Scientist: Let's start with the template. The target is an archease domain-containing protein from an unclassified Candidatus Omnitrophota bacterium, and the binder is an 81-residue minibinder.

Target: MKRYEQFSHTADIGVRVFGRTLEELFENAAFAMFDIIADLDGLKGDITRDFELTAPNYEELLISWLDELLYNFYTKGIIFYKFEVTLVSADLINAKAFGRAVSDNRNRLKTEIKAATYYNLKIIKKDDYYEVDIIFDV

Starting binder: SPPMMGVDDIEELQEYIEEMLEEYGERAGEKPVEKLRKKVEKLKKELFKEEGIDPDNVPEEDEEKALEIYRVLAYEVYRAN

This is the structural model for those sequences.
Amino acid sequence: MKRYEQFSHTADIGVRVFGRTLEELFENAAFAMFDIIADLDGLKGDITRDFELTAPNYEELLISWLDELLYNFYTKGIIFYKFEVTLVSADLINAKAFGRAVSDNRNRLKTEIKAATYYNLKIIKKDDYYEVDIIFDV
Amino acid sequence: SPPMMGVDDIEELQEYIEEMLEEYGERAGEKPVEKLRKKVEKLKKELFKEEGIDPDNVPEEDEEKALEIYRVLAYEVYRAN
């Protein structure tokens, strides 16, 4: 199963994200976002960040997850390329992200994402997997 | 608008913040931009206080942290715009 596919949405960028579990869906959403931000091919690094976040429902939790990653990207200068989501519950996420400093890798930067939006945001359970369409404000 | 990640200097971040506030004011109007300026100023005071740094007299050993604080402020304006 592919992690995501990209689609156009007016002047913004959309992704359809897939996962066999909610944990995998959240991992693949983060990957999709950073794959748009930067060229991740062959990127390795020694930075790790741990995340424990809460929100009142799954959709708000997804936005909090992506927002926290963007916060670290913009304020700490970290390109994240790998994600391990260990738990997603109705109101909690535990995760780890792996990254590299932007300072030596500015040539990898492609598209600035301002935010993940709530536009038509709904996590859908299919028979064997989850999917979600996310519109990024760029 | 200029890319935020290209700015490594406090003076340049301050200029970036002002440019983005002007762009925001052109789109959103006078009241929304004044609200955002107040939010940014309040956040600036809180962050410098938490670090124990006087923003008007930043010692050399605190310059990297001060830069990080200004990146947070710039990000808040960038997101609002």

How does the binder sit?

Colleague: It uses two parts, an N-terminal loop and its third helix. In the loop, M4 packs on the target's Y74 and its backbone hydrogen-bonds to E112, M5 covers F73, Y74 and V102, and D8 pairs with R106. On the helix, E68 forms a salt bridge with the target's K76, R71 and V72 lie along T75, and Y75 nestles against Y71, Y74 and T75. Y78 packs on Y74 and K114 and hydrogen-bonds to Y74 and E112, while R79 pairs with D67. Everything we discuss, poses and outcomes alike, is computed; no experiment has checked it.

Scientist: The first mutant changes three helix residues: E68K, Y75F and Y78L. What is the expected binding outcome relative to the template?

Colleague: E68K + Y75F + Y78L is likely impaired relative to the template, so the template stays. The new side chains have no reliably modelled positions, so their contacts can't explain much. One plausible problem is charge: K68 would bring a positive group to the target's K76, where E68 had paired with it. The three edits can't be separated here.

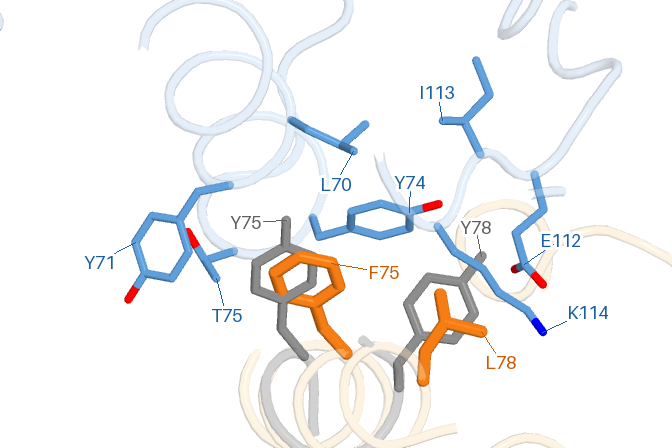
Close-up of Y75F and Y78L, with the old side chains gray, the new ones orange and target residues including Y71, Y74 and K114 blue. These views use one predicted model apiece and draw its polar contacts as dashes; the description keeps to bonds found in a majority of the models.

Scientist: Next, V72F + Y75M, again on the helix. How do you rate it as a modification to the binder's binding?

Colleague: V72F + Y75M is harmful, most likely, and the template is unchanged. V72 had touched the target's Y71 and T75, and Y75 those two plus Y74. The replacements aren't placed with confidence. Perhaps methionine, lacking an aromatic ring, is a poorer partner for the two target tyrosines, but F72 could equally be at fault.

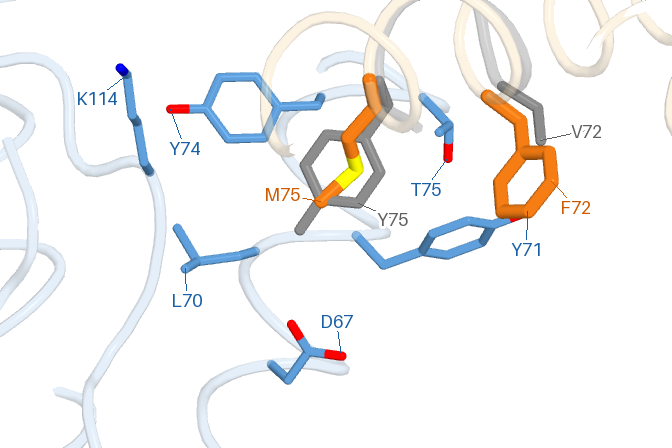
Close-up of V72F and Y75M near the target's Y71, Y74 and T75.

Scientist: Now one loop edit and two helix edits: M5I + R71E + Y78F. True or false: it strengthens binding to the target?

Colleague: False; M5I + R71E + Y78F is predicted to bind less well, and the template stays. I5 keeps M5's contacts with F73, Y74 and V102 and adds a backbone hydrogen bond to R106. F78 gives up the tyrosine's hydrogen bonds but still packs on Y74 and K114, and now E112. E71 gains a salt bridge with the target's K76, while E68 loses its own. Two acids competing for one lysine may be part of the trouble. D8 also loses its pairing with R106, and M4 its packing on Y74.

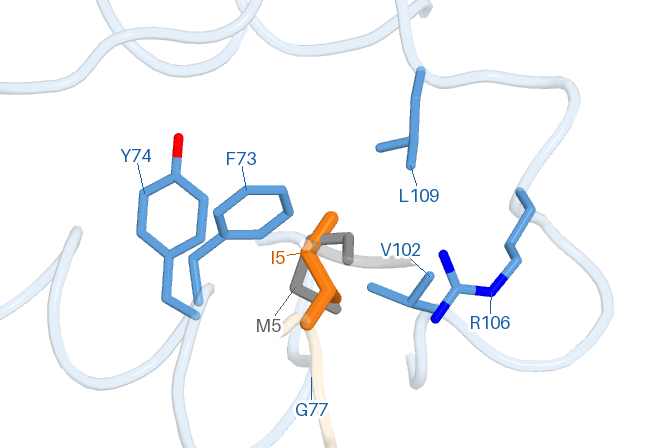
Close-up of M5I beside the target's F73, Y74, V102 and R106.

Scientist: Then M4P + R71K + R79F. Choose one label: beneficial, detrimental or neutral?

Colleague: Detrimental, by a wide margin in the predictions, for M4P + R71K + R79F. The template stays. No replacement has a trustworthy pose. What is clear is what the template had: M4 on Y74 and E112, R71 on T75, and R79 paired with the target's D67. Phenylalanine carries no charge to answer D67, which may account for some of the loss.

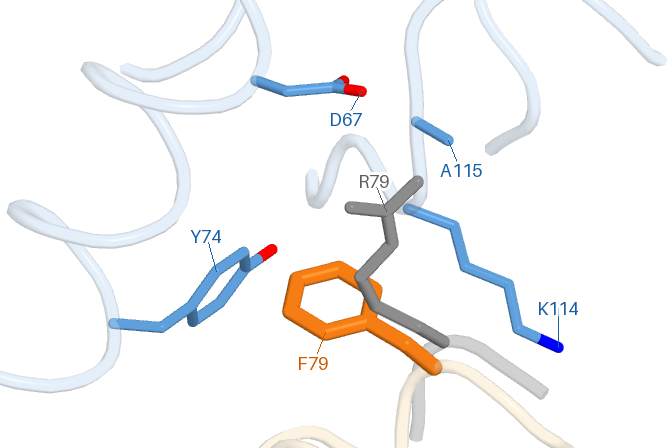
Close-up of R79F, with the target's D67, Y74, K114 and A115.

Scientist: V72Y + Y78I + R79E, all on the helix. Does it help or hurt?

Colleague: V72Y + Y78I + R79E hurts, and the predicted drop is large, so the template is kept. The new positions are again uncertain. R79E replaces a positive partner for the target's D67 with a negative one, so repulsion is a reasonable suspicion. Y78I also removes an aromatic ring that had packed on Y74 and K114, and the mutant doesn't say which edit costs more.

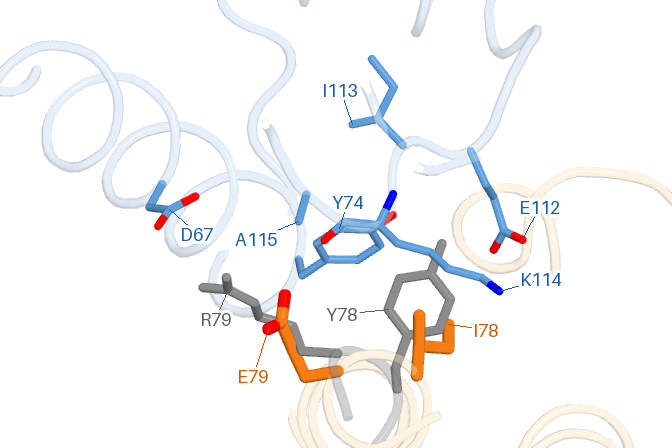
Close-up of Y78I and R79E near the target's D67, Y74, E112 and K114.

Scientist: Back to the loop, with G6M + V7L. G6 only grazes the target's R106, and V7 has no steady contact. Would this make the binder better?

Colleague: Probably, yes: G6M + V7L is predicted to improve binding, and both edits join the template. M6 now packs on R106, and L7 just reaches it. Glycine has no side chain to offer, so the likeliest gain is the surface methionine adds, though the edits weren't separated. One blemish is that the binder's R71 now sits near R106, positive beside positive.

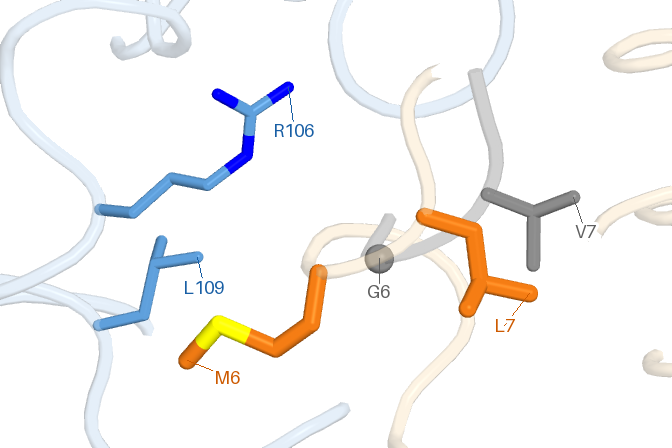
Close-up of G6M and V7L beside the target's R106 and L109.

Scientist: On that new template, D8E + Y75R. What is the expected outcome relative to it?

Colleague: D8E + Y75R is likely much impaired relative to the template, which stays as it is. D8 now only brushes R106, and E8 packs on it more fully. R75 keeps Y71 and Y74, loses T75 and gains a salt bridge with the target's D67. That new pairing evidently doesn't rescue the mutant. A charged chain may simply suit the two tyrosines less well than an aromatic ring.

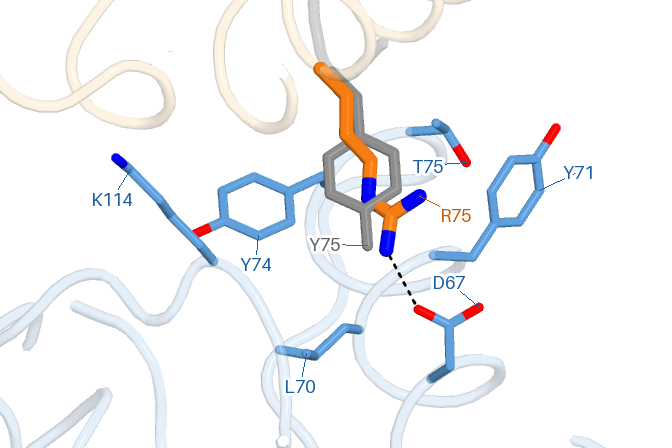
Close-up of Y75R with the target's D67, Y71, Y74 and T75.

Scientist: P3R + E68F + Y78R, one in the loop and two on the helix. How do you rate it?

Colleague: P3R + E68F + Y78R is harmful, most likely, so the template holds. R3 makes less of E112 than P3 did. F68 packs on T75 and K76 but can't form E68's salt bridge with K76. R78 gains a salt bridge with E112 and loses Y74, while M4's backbone hydrogen bond to E112 disappears. R78 also sits against the target's K114, and like charges there may offset what it gains.

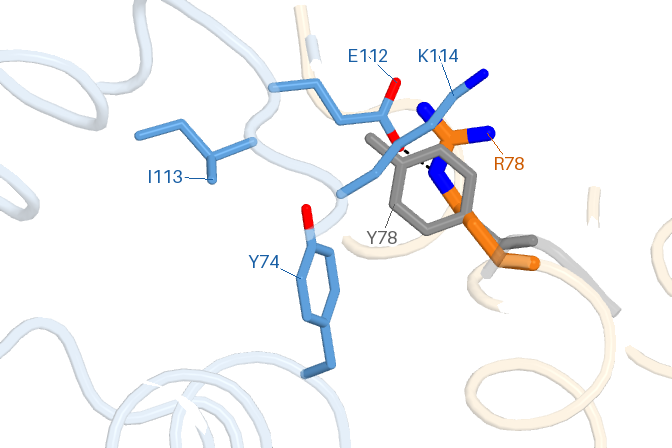
Close-up of Y78R among the target's Y74, E112, I113 and K114.

Scientist: D8Q + V72T. True or false: it strengthens binding?

Colleague: False; with D8Q + V72T, predicted binding is essentially unchanged, and the template isn't updated. Q8 packs on R106 where D8 only grazed it, and T72 touches Y71 as well as T75. Those small extra contacts bring no visible benefit. Both residues are of modest size, which may be why the swap is tolerated.

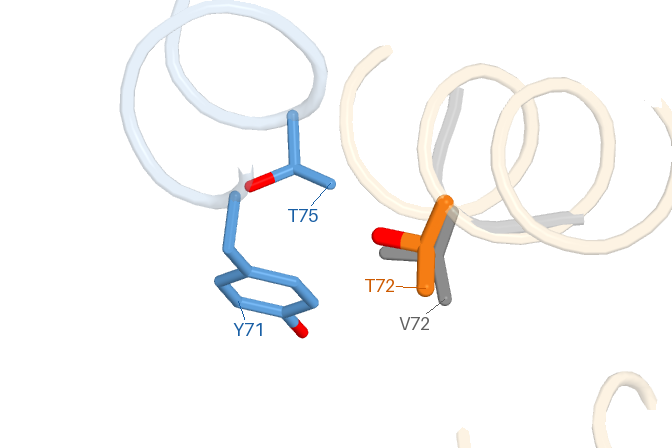
Close-up of V72T beside the target's Y71 and T75.

Scientist: L7Y + Y78W, with a larger aromatic at each position. Beneficial, detrimental or neutral?

Colleague: Detrimental, in the predictions, for L7Y + Y78W; the template stays. The contacts don't explain it. Y7 grazes R106 just as L7 did, and W78 keeps Y74 and K114 while adding E112. The extra bulk may carry a cost that the contacts don't show.

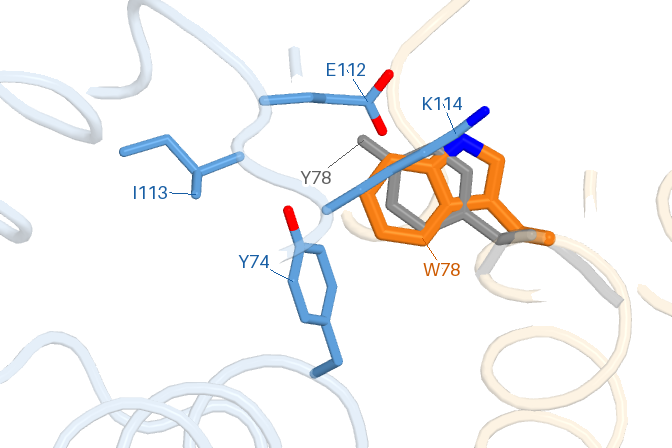
Close-up of Y78W near the target's Y74, E112, I113 and K114.

Scientist: Y78L + R79F, neighbours on the helix. Does it help or hurt?

Colleague: Y78L + R79F hurts, with a large predicted loss, and the template is kept. L78 still packs on Y74 and K114. F79 moves onto the target's A115, giving up R79's slight contact with D67, and E68 loses its salt bridge with K76. Losing charge at the edge of the site is a plausible cause, but leucine's lack of a ring could contribute too.

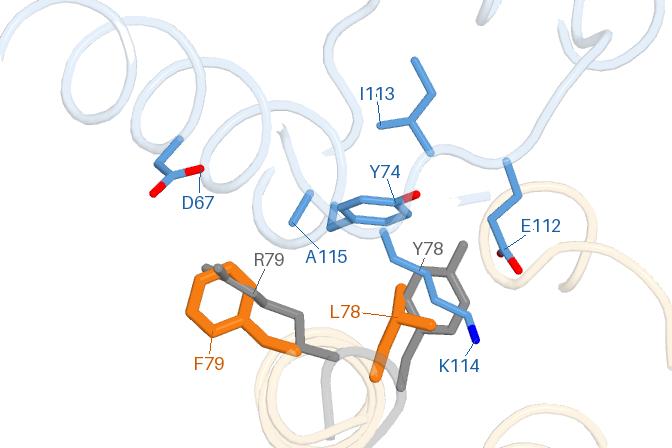
Close-up of Y78L and R79F with the target's D67, Y74, K114 and A115.

Scientist: M4L + R27K + Y78F. R27 is on the first helix, away from the target. Would this make the binder better?

Colleague: Probably, yes; M4L + R27K + Y78F is predicted to be an improvement, and all three edits enter the template. L4 keeps M4's packing on Y74 and its backbone hydrogen bond to E112, and K27 touches nothing on the target. The visible change is at F78, which holds Y74 and K114 and adds E112 and I113. An aromatic ring without a polar group may suit that patch. Y78F also appeared in a losing mutant, with M5I and R71E, so its company matters.

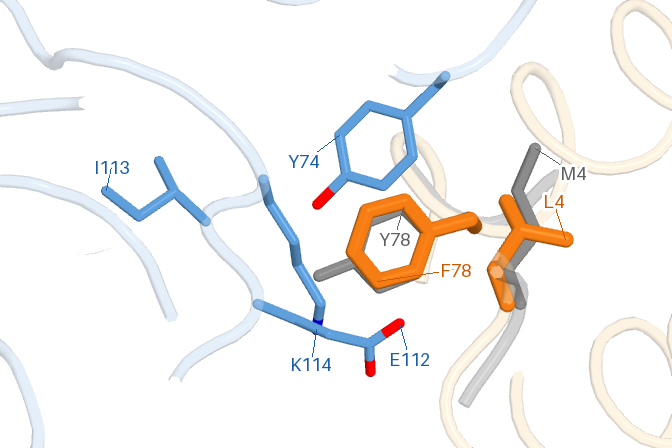
Close-up of M4L and Y78F with the target's Y74, E112, I113 and K114.

Scientist: M5F + P32A + Y75F, where P32 is on the second helix, off the interface. What is the expected outcome relative to the template?

Colleague: M5F + P32A + Y75F is likely improved relative to the template, which now takes in all three. F5 leaves Y74 and V102 but keeps F73 and spreads over L109, K110, T111 and E112, with backbone hydrogen bonds to R106 and E112. F75 trades T75 for L70 and keeps Y71 and Y74. Two nonpolar rings on largely greasy or aromatic surfaces make a sensible explanation, though the credit can't be divided. A32 makes no contact.

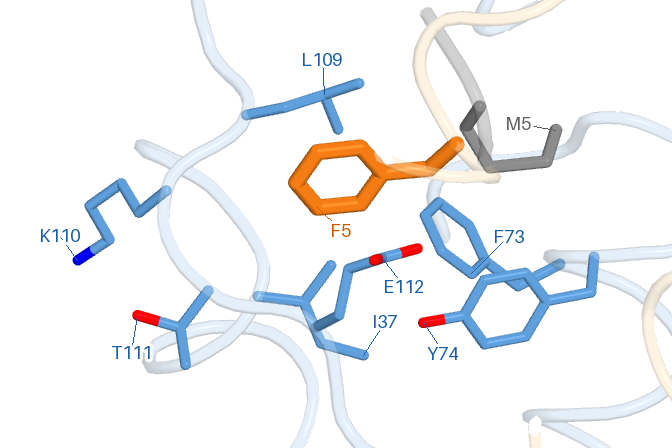
Close-up of M5F over the target's F73, L109, K110, T111 and E112.

Scientist: L7Q + F75Y, which puts the tyrosine back at 75. How do you rate it?

Colleague: L7Q + F75Y is harmful, most likely, and strongly so; the template stays. Y75 regains T75 but loses L70, where its polar hydroxyl may be less welcome than a plain ring. Q7 loses L7's backbone hydrogen bond to R106, and F5 no longer packs on K110. Either edit could be responsible.

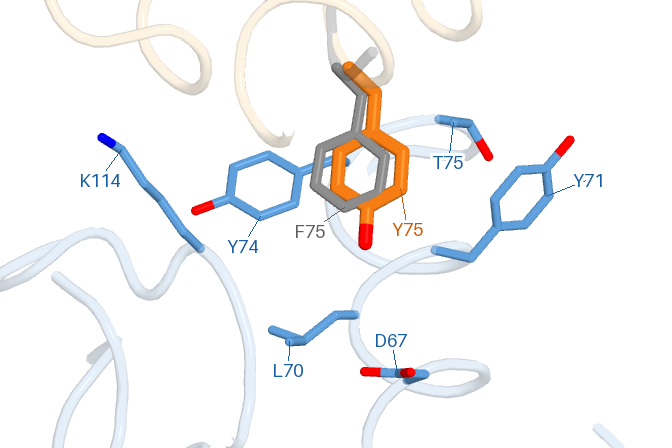
Close-up of F75Y with the target's L70, Y71, Y74 and T75.

Scientist: F5K + R71K, one in the loop and one on the helix. True or false: it strengthens binding?

Colleague: False; F5K + R71K is predicted to bind far more weakly, so the template is unchanged. K5 keeps F73, L109 and E112, and its side chain hydrogen-bonds to the backbone of K110. It loses the packing on K110 and T111 and the backbone hydrogen bond to R106. K71 still packs on T75. The likeliest cost is swapping a broad aromatic ring for a charged chain in a loop that already holds the target's K110.

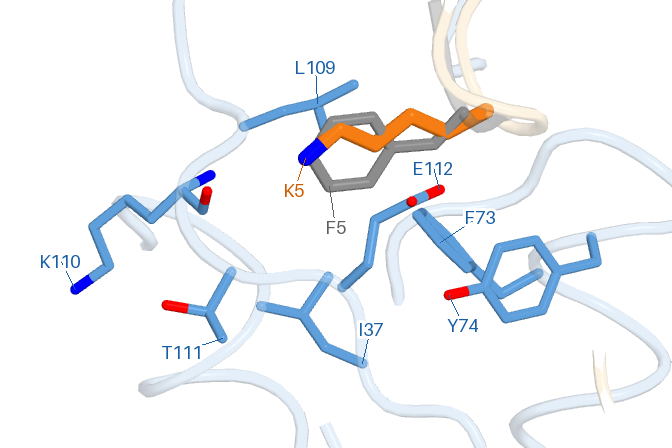
Close-up of F5K near the target's F73, L109, K110, T111 and E112.

Scientist: L7M + E68S + F78Y. Beneficial, detrimental or neutral?

Colleague: Detrimental, and heavily so in the predictions, for L7M + E68S + F78Y; the template stays. S68 hydrogen-bonds to the backbone of T75 but, being uncharged, can't replace E68's salt bridge with K76. Y78 retreats to Y74 and K114, losing E112 and I113, and M7 lacks L7's backbone hydrogen bond to R106. Which loss weighs most is unresolved.

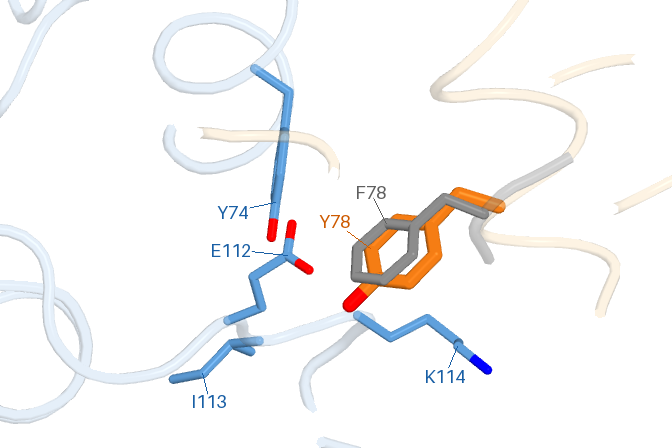
Close-up of F78Y with the target's Y74, E112, I113 and K114.

Scientist: So which design comes out on top?

Colleague: The template as it stood after M5F + P32A + Y75F. It is predicted to be far better than the start and differs from it by M4L, M5F, G6M, V7L, R27K, P32A, Y75F and Y78F.

Final binder: SPPLFMLDDIEELQEYIEEMLEEYGEKAGEKAVEKLRKKVEKLKKELFKEEGIDPDNVPEEDEEKALEIYRVLAFEVFRAN

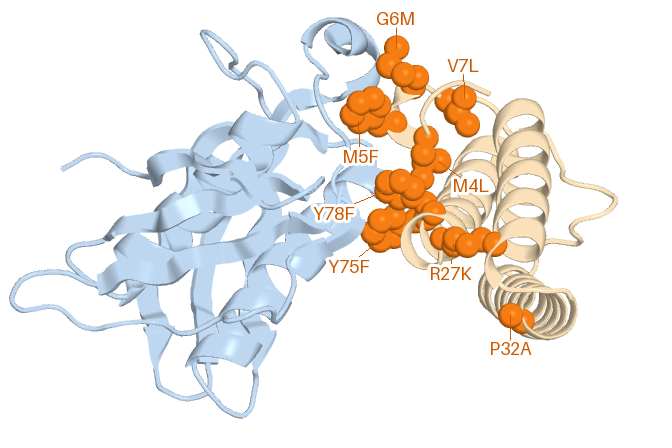
The whole final complex, with the target pale blue, the binder pale orange and the side chains that differ from the start shown as orange spheres.

Scientist: What does this target want from a binder, then?

Colleague: The predictions favor nonpolar side chains in the loop and flat aromatic ones on the helix, framed by a few well-placed charges. At 5, phenylalanine over F73 and the L109 to E112 loop looks best, and lysine there goes with a large loss. At 4, leucine or methionine can hold Y74 and E112. At 6, methionine gives R106 something to pack against, and leucine at 7 accompanies it well.

On the helix, phenylalanine is favored at 75, against L70, Y71 and Y74, and at 78, against Y74 and the E112 to K114 stretch. At 78, leucine, isoleucine, arginine and tryptophan all appear only in losing mutants. Keep a negative charge at 68 for K76, since lysine, phenylalanine and serine all fared badly in company. Keep arginine at 79 near D67, because phenylalanine and glutamate both came with large losses. Position 72 seems to tolerate valine or threonine, while its bulky aromatics appear only in losing mutants.

Most of these edits arrived together, so each lesson is a lean, not a proof. What to avoid is clearer: charge in place of the aromatic rings at 5 and 75, and a new contact bought by giving up an established one. R75 gained a salt bridge, and its mutant was still predicted to be far worse.